The target was a hemerythrin-like domain-containing protein from Pseudomonadota, with the sequence: MSVLDRLIAAVTPPETEQARLEARTKATSAAAPGDWLDQILQHHMDLEDAFAEVRASADAGGRSAALNQLGLLLTGHAIAEEAVIYPALAEDGEKTHASMGYDEQAMVKVQMALLEKLDPMSQDFIDKLEHIEGAVAHHMYAEEGNWFLDLKEKASAADQAMLTRRYAEEYERYVGADMPA

The starting minibinder had the sequence: MEEQLRRLYDETMDLIMKLKALRRDGSPEGRREYGEYYYRIFRVYAMYSLLEYIVNKMRAAANQ

Backbone model:
């Protein structure tokens, strides 16, 4: 069981760390302060920090609390993208990318549910966590380096204002009011 | 159910081996193909993981 998680983690993510940093840089340059892309980039960094907190936790109670926080952030971020951003990708003619986004997030949700059932201090937990973290990193790489850059470029100013407002509303519903003033 | 679990395990292992080979390729074609197989393994492994959980729960219940 954990053997497969280790084996898959060894091929996940397929890209290099440098490639992910380059994608993040491109997305950061394309984003405007407070817009939907800027908010998503912040939430992607929040997820990275949340993964690090789970890994760094020294005992079962602390790790379980960190995992609950990661789950909340993942769910809120995923729901907001699925409700607002992925439909816009599909309308811009990128139906394949939208479908991949929904599918990838569904698969992460399955693995997170299974992770929650493992002893948080076990090697099985660490192996699955590493696989999930790599999968999320690849997913963010595809979004930051390609999918969202395309949407940012093609969407009208009116549509981008709508994306900004709607993404913030959906995220707040699940995670709370960290909305820009 | 157990037959389906074996098929998903075998498919997962086959895809792992293909991805390892493609990662060593390094060419533009190899990178593109890697992405396509990676998307497949992501889905197949999620199905395997969930089915394995279910089968293990059923086995535990049968042993009670």
């Amino acid at each position: 069981m954990s053997v497969l998680d280790r084996l898959i983690a060894a091929v996940t993510p397929p890209e290099t760390e440098q490639a992910r940093l380059e994608a993040r840089t491109k997305a950061t340059s394309a984003a405007a302060p407070g817009d939907w892309l800027d908010q998503i980039l912040q939430h992607h960094m929040d997820l990275e920090d949340a993964f690090a907190e789970v890994r760094a936790s020294a005992d079962a109670g602390g790790r379980s609390a960190a995992l609950n926080q990661l789950g909340l952030l993942l769910t809120g971020h995923a729901i907001a993208e699925e409700a607002v951003i992925y439909p816009a990708l599909a309308e811009d003619g990128e139906k394949t990318h939208a479908s991949m986004g929904y599918d990838e997030q569904a698969m992460v949700k399955v693995q997170m549910a299974l992770l929650e059932k493992l002893d948080p201090m076990s090697q099985d937990f660490i192996d699955k966590l590493e696989h999930i973290e790599g999968a999320v990193a690849h997913h963010m790489y595809a979004e930051e380096g390609n999918w969202f850059l395309d949407l940012k470029e093609k969407a009208s100013a009116a549509d981008q204002a709508m994306l900004t407002r709607r993404y913030a509303e959906e995220y707040e519903r699940y995670v709370g009011a960290d909305m820009p003033a | 159910m157990e037959e389906q679990l074996r098929r998903l395990y075998d498919e997962t292992m086959d895809l792992i081996m293909k991805l390892k080979a493609l990662r060593r390729d390094g060419s533009p074609e190899g990178r593109r193909e890697y992405g396509e197989y990676y998307y497949r393994i992501f889905r197949v492994y999620a199905m395997y993981s969930l089915l394995e959980y279910i089968v293990n729960k059923m086995r535990a219940a049968a042993n009670q």

All structures and effects described here were computed predictions of the binding interface, not measurements.

The first mutant combined F42L and R43K in binder helix 2 and, in terms of predicted binding, improved on the starting design. L42 kept the phenylalanine's contacts with target M107 and A135 but not E104, while K43 packed against M107, which the arginine had only grazed. Binder R23 also shifted toward target T12 and P14. Neither replacement could be credited alone, and both were carried forward into the running best.

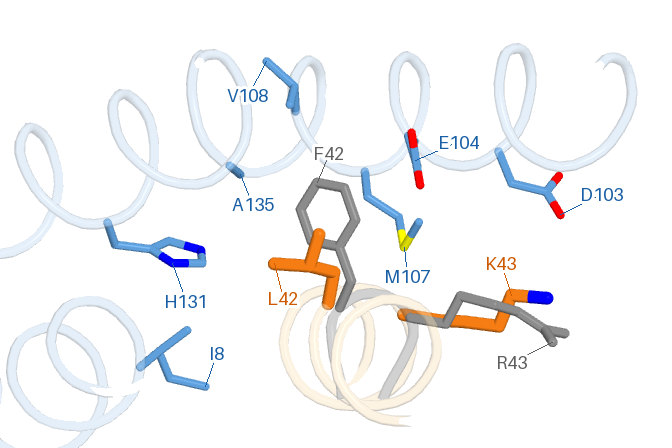
F42L and R43K near target E104, M107 and A135, with old side chains gray, new ones orange and target residues blue. Dashes in these pictures mark polar contacts in a single prediction; the text counts only contacts that most of the models share.

With Y38H and A46P in helix 2, the target was predicted to be held far more weakly. Binder Y38 had lain against target V11, T12, P13, A135 and H138, and binder A46 against target M107. The mutant could not be placed reliably, so its contacts were unknown. Proline may have disrupted the helix, or histidine may have filled the tyrosine's site poorly. Neither was kept.

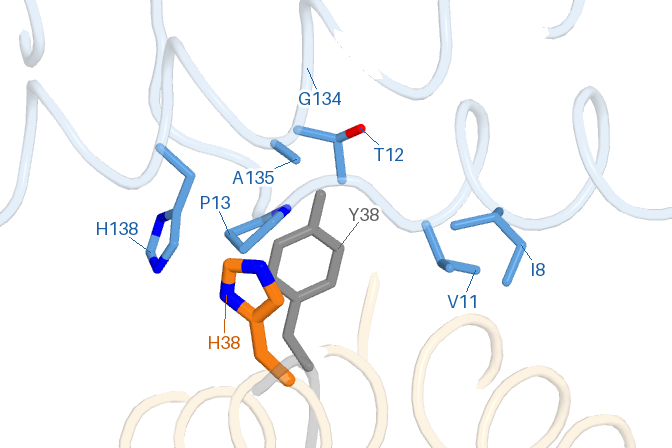
Y38H laid onto the earlier design's pose, near target V11, T12, P13, A135 and H138.

Our model suggested that T12V in binder helix 1 enhanced recognition of the target. Threonine had packed against target L4, whereas valine only brushed L4 and I8, so closer contact did not explain the gain. Exchanging a hydroxyl for a methyl may have suited these nonpolar neighbors. V12 was retained.

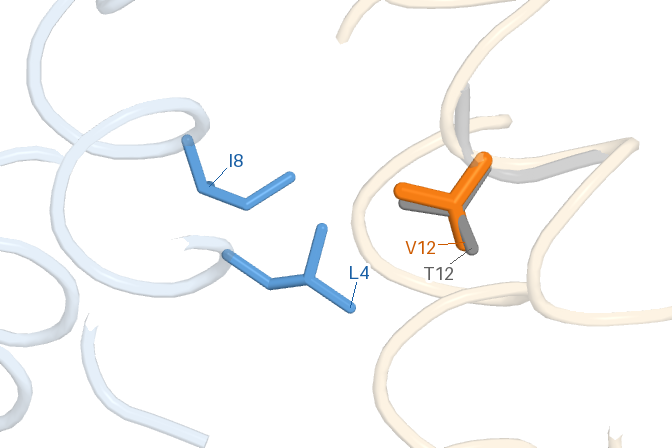
Binder T12V beside target L4 and I8.

The model suggested that I41L in helix 2 left affinity higher than before. Both isomers packed against target I8, and binder L42 lost its contact with target A135. The contacts offered no clear reason, although leucine generally suits a helix better than the β-branched isoleucine. L41 joined the running best.

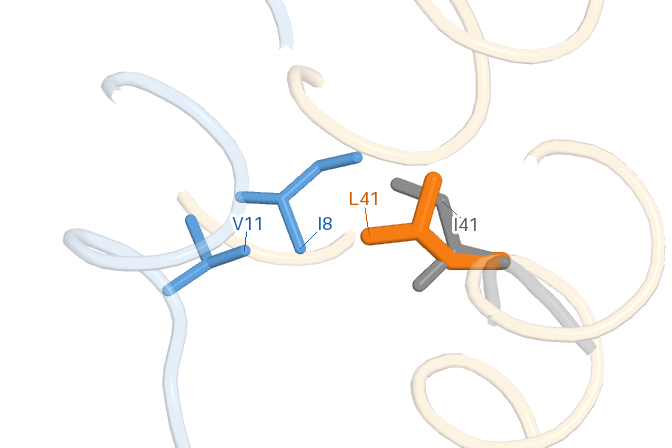
I41L beside target I8 and V11.

In terms of predicted binding, Y38I was a large step backward from the running best. Isoleucine touched target V11, P14 and H138 but lacked the tyrosine's packing on T12, P13 and A135 and its hydrogen bond to the A135 backbone. Binder R23 and R31 also let go of the target loop at T12–P14. The long, hydroxyl-tipped ring probably bridged this loop and the neighboring helix better, and Y38 stayed.

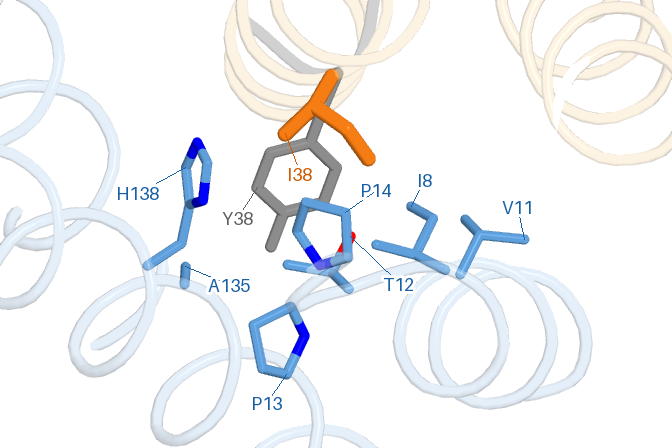
Y38I among target V11, T12, P13, P14, A135 and H138.

Had R31Q been adopted, the target would have been held more weakly, according to the prediction. The arginine, in helix 2, had rested against target P14, whereas glutamine found no consistent partner. The shorter side chain probably could not reach the loop.

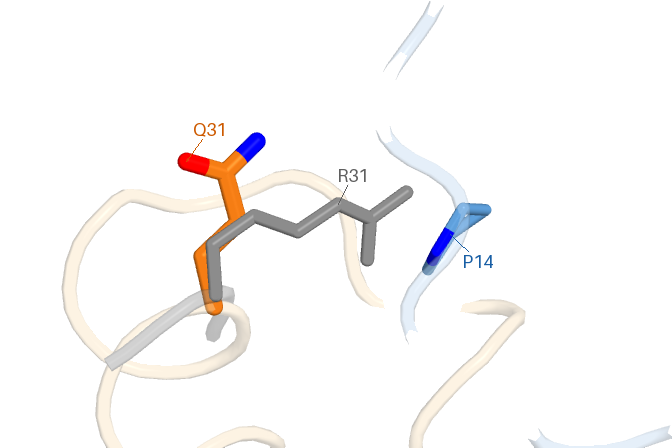
R31Q near target P14.

Our model suggested that L50I in helix 2 did not appreciably affect recognition. Either side chain packed against target V110, consistent with a nonpolar contact indifferent to branching. The running best was unchanged.

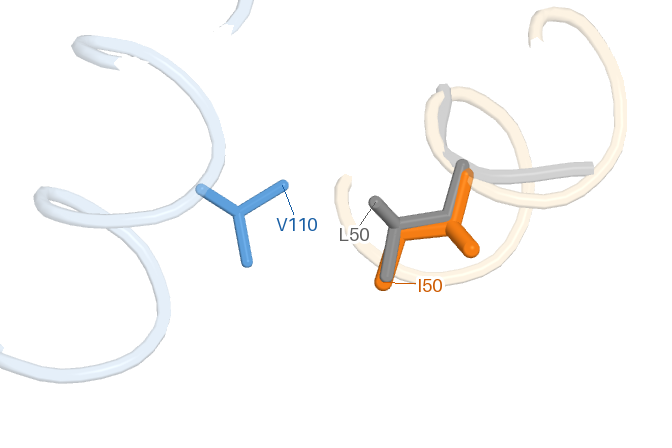
L50I beside target V110.

Y45T in helix 2 left modelled affinity lower than before and was not kept. Tyrosine had spanned target L4, D5, I8, Q111 and H131 and hydrogen-bonded to D5. Threonine reached only I8 and was apparently too short to cover this site, a loss that renewed contact between binder L42 and target A135 did not offset.

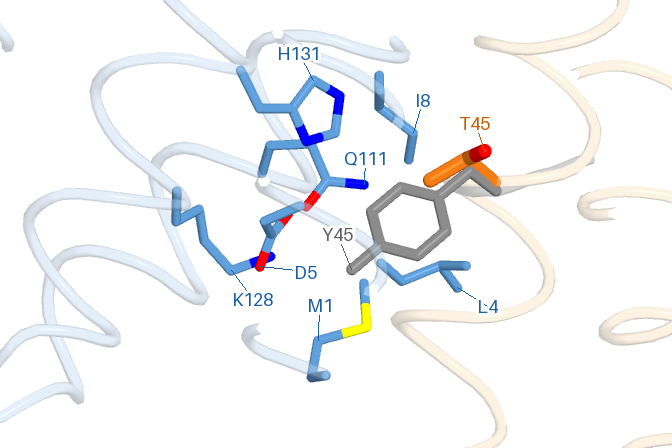
Y45T among target L4, D5, I8, Q111 and H131.

For predicted binding, Y39R in helix 2 was neither a clear gain nor a clear loss. Tyrosine had covered target M100, D103, E104 and M107, with a hydrogen bond to D103. Arginine touched only M100 and E104 but formed a salt bridge with the latter, which may have compensated on this acidic patch. The running best kept Y39.

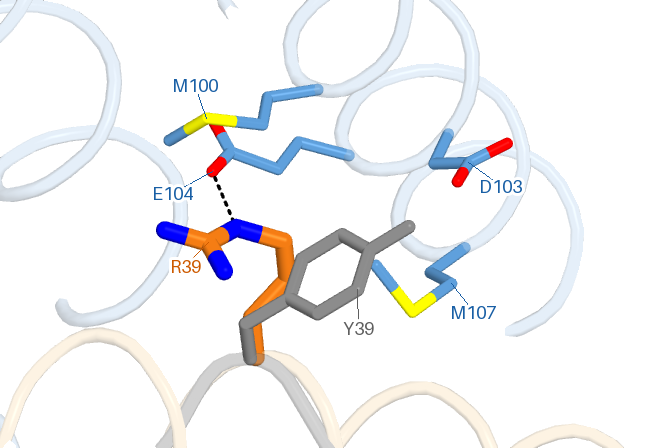
Y39R beside target M100, D103, E104 and M107.

The R23M mutant, altered in helix 1, was expected to hold the target far more weakly. Arginine had hydrogen-bonded to the backbone of target T12 and leaned on P14, whereas methionine, which has no side-chain donor, simply lay against target V11. Binder R31 also left target P14, and binder Y38 lost its bond to target A135. R23 thus appeared to support neighboring contacts as well as its own, and it was retained.

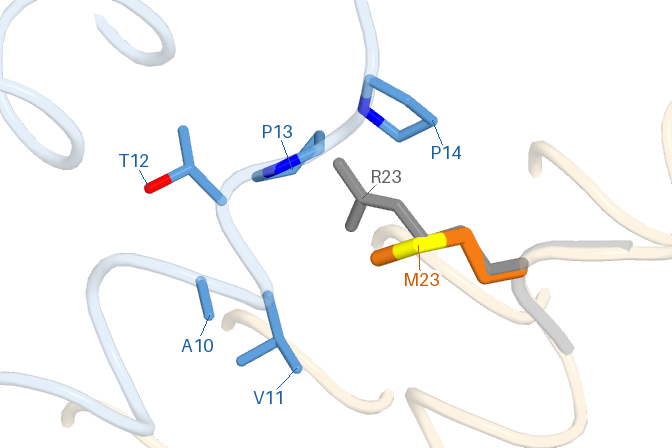
R23M near target V11, T12 and P14.

Our model suggested that V12E with Y38W greatly hindered recognition. Glutamate still touched target L4, placing a charge beside a nonpolar side chain. Tryptophan spread over target T12–P14, G134, A135 and H138 and bonded to the backbone of T12 instead of A135. Binder Y34 and Y45 gained hydrogen bonds, but R23 and R31 lost their hold on the target loop. The larger ring may have displaced them, although the effects of the two replacements could not be separated. Both were discarded.

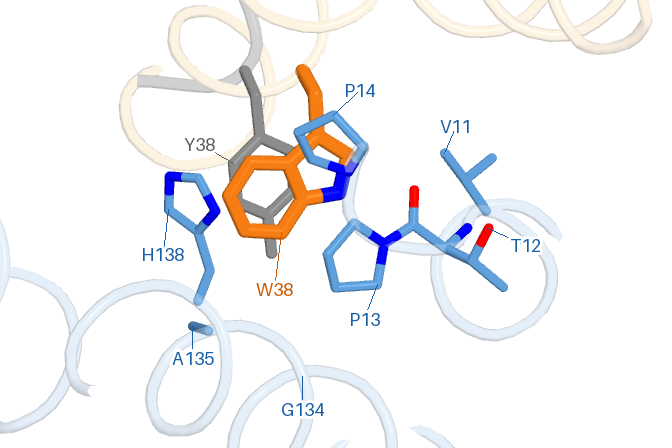
Y38W among target T12, P13, P14, G134, A135 and H138.

The model suggested that S49V in helix 2 left affinity about where it was. Serine's hydrogen bond to target Q111 gave way to valine packing on target L114, which in turn lost contact with binder Y53. The polar and nonpolar contacts seemed to be a roughly even trade, and S49 remained.

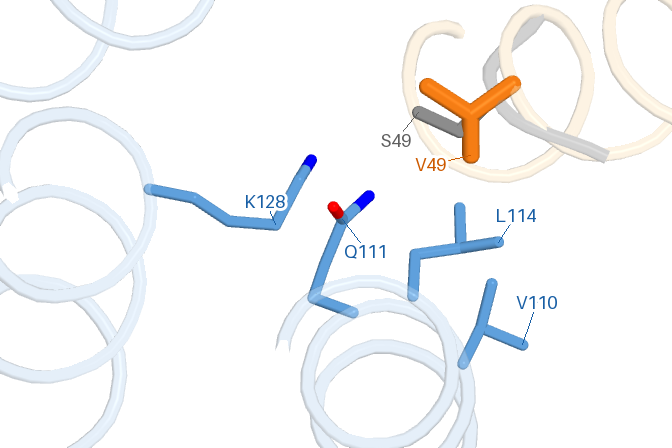
S49V near target Q111 and L114.

In terms of computed binding, R23V with R31Y fell far behind the running best and was not carried forward. Neither new side chain engaged the target consistently, so the bond to the target T12 backbone and the arginines' packing on P14 disappeared, although binder K20 picked up target V11. The result agreed with the earlier single replacements at these positions, suggesting that the loop favored arginine's reach.

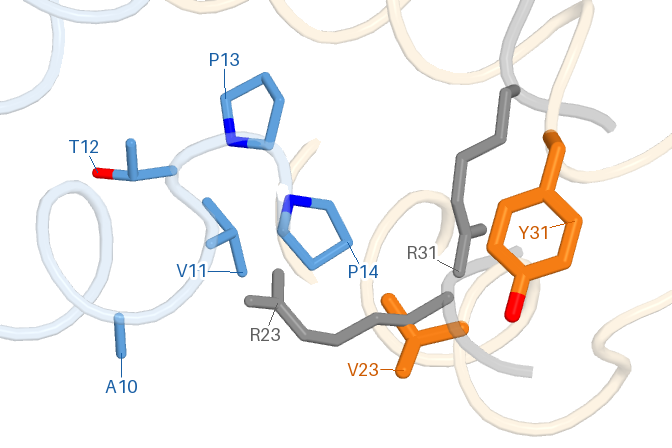
R23V and R31Y near target V11, T12 and P14.

Adopting Y34M in helix 2 was predicted to loosen the hold on the target greatly. Tyrosine had hydrogen-bonded to the target V11 backbone and lain against P13 and P14, of which methionine kept only P14. Binder R23 moved its bond from target T12 to V11, and both it and binder R31 lost P14. The ring and hydroxyl probably helped position this loop, so Y34 was kept.

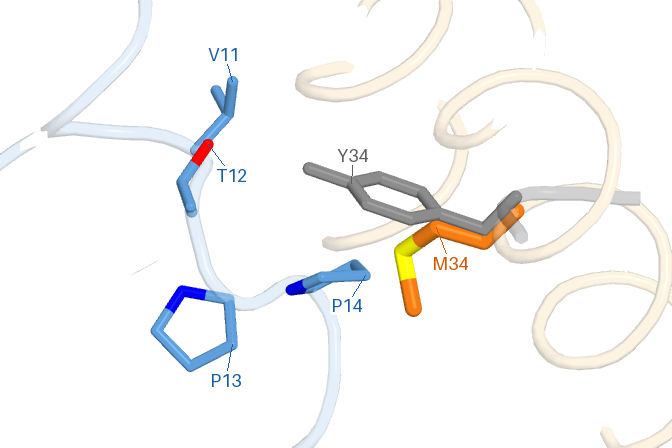
Y34M beside target V11, T12, P13 and P14.

Our model suggested that L50Y made little difference to recognition. Leucine had packed on target V110, while tyrosine only skimmed V110 and L114. Together with L50I, this implied that the position contributed little, and leucine stayed.

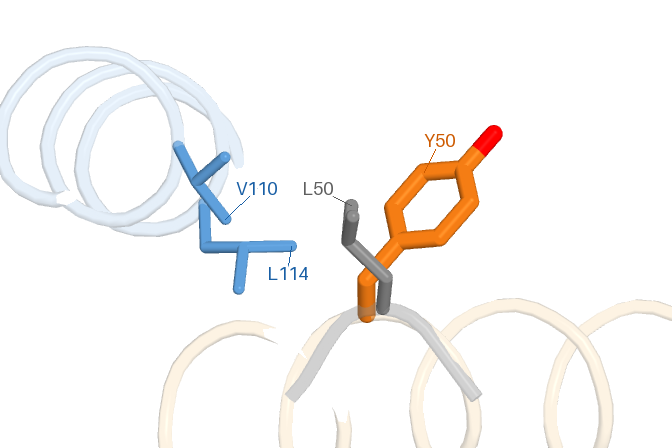
L50Y near target V110 and L114.

Y45R with L50F left predicted affinity far lower than before. R45 still touched target L4 and I8 and formed a salt bridge with D5, but it lost Q111 and H131 and brought its positive charge close to target K128. F50 had no stable contact, and binder Y53 came away from target L114 and K117. Repulsion and the missing tyrosine ring were plausible causes, though a contribution from F50 could not be excluded. Neither replacement was adopted.

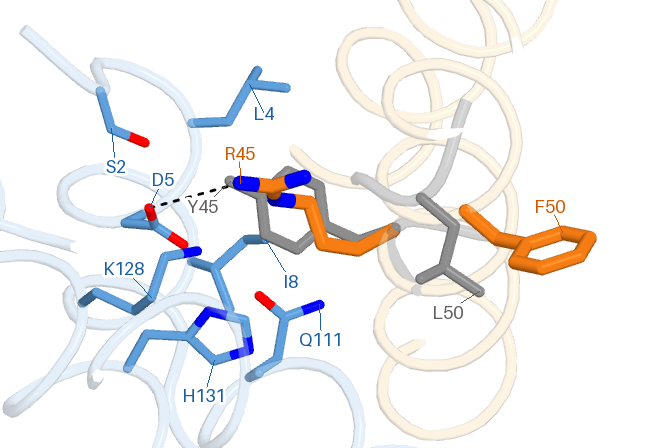
Y45R and L50F, with target L4, D5, I8, Q111, K128 and H131.

The best design overall carried T12V, I41L, F42L and R43K and had a confidently modelled interface. It was predicted to bind far better than the starting design, and its sequence was: MEEQLRRLYDEVMDLIMKLKALRRDGSPEGRREYGEYYYRLLKVYAMYSLLEYIVNKMRAAANQ

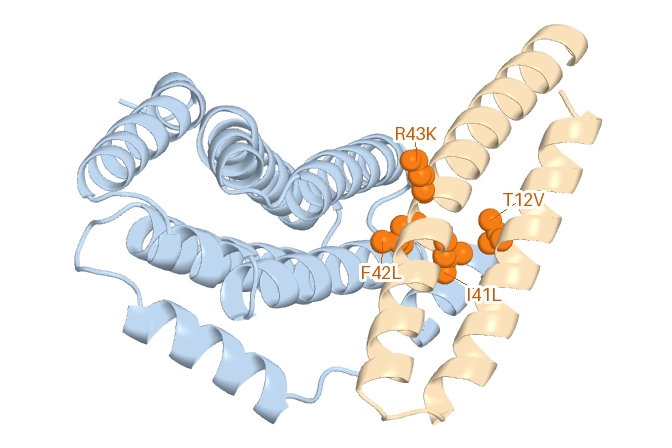
The final complex, with the target pale blue, the binder pale orange and side chains that differ from the start as orange spheres.

The predictions favored a binder that gripped target V11–P14 with arginines at 23 and 31 and tyrosines at 34 and 38, combining backbone hydrogen bonds with packing against the prolines. They also favored tyrosine at 45, reaching from target L4, D5 and I8 across to Q111 and H131. Around these residues, aliphatic side chains suited the nonpolar surfaces, with binder V12 on target L4 and binder L41 on target I8. Binder L42 and K43 were favored as a pair against target M107, and in the final complex the lysine also formed a salt bridge with target D103.

Binder positions 39, 49 and 50 tolerated the single replacements tried, without gain. The predictions argued against shortening the loop-binding arginines or replacing Y34, Y38 or Y45, even where the mutant gained a hydrogen bond or salt bridge. Proline within helix 2, a charge at binder position 12 and a positive charge near target K128 also looked best avoided, although each was seen only alongside another replacement.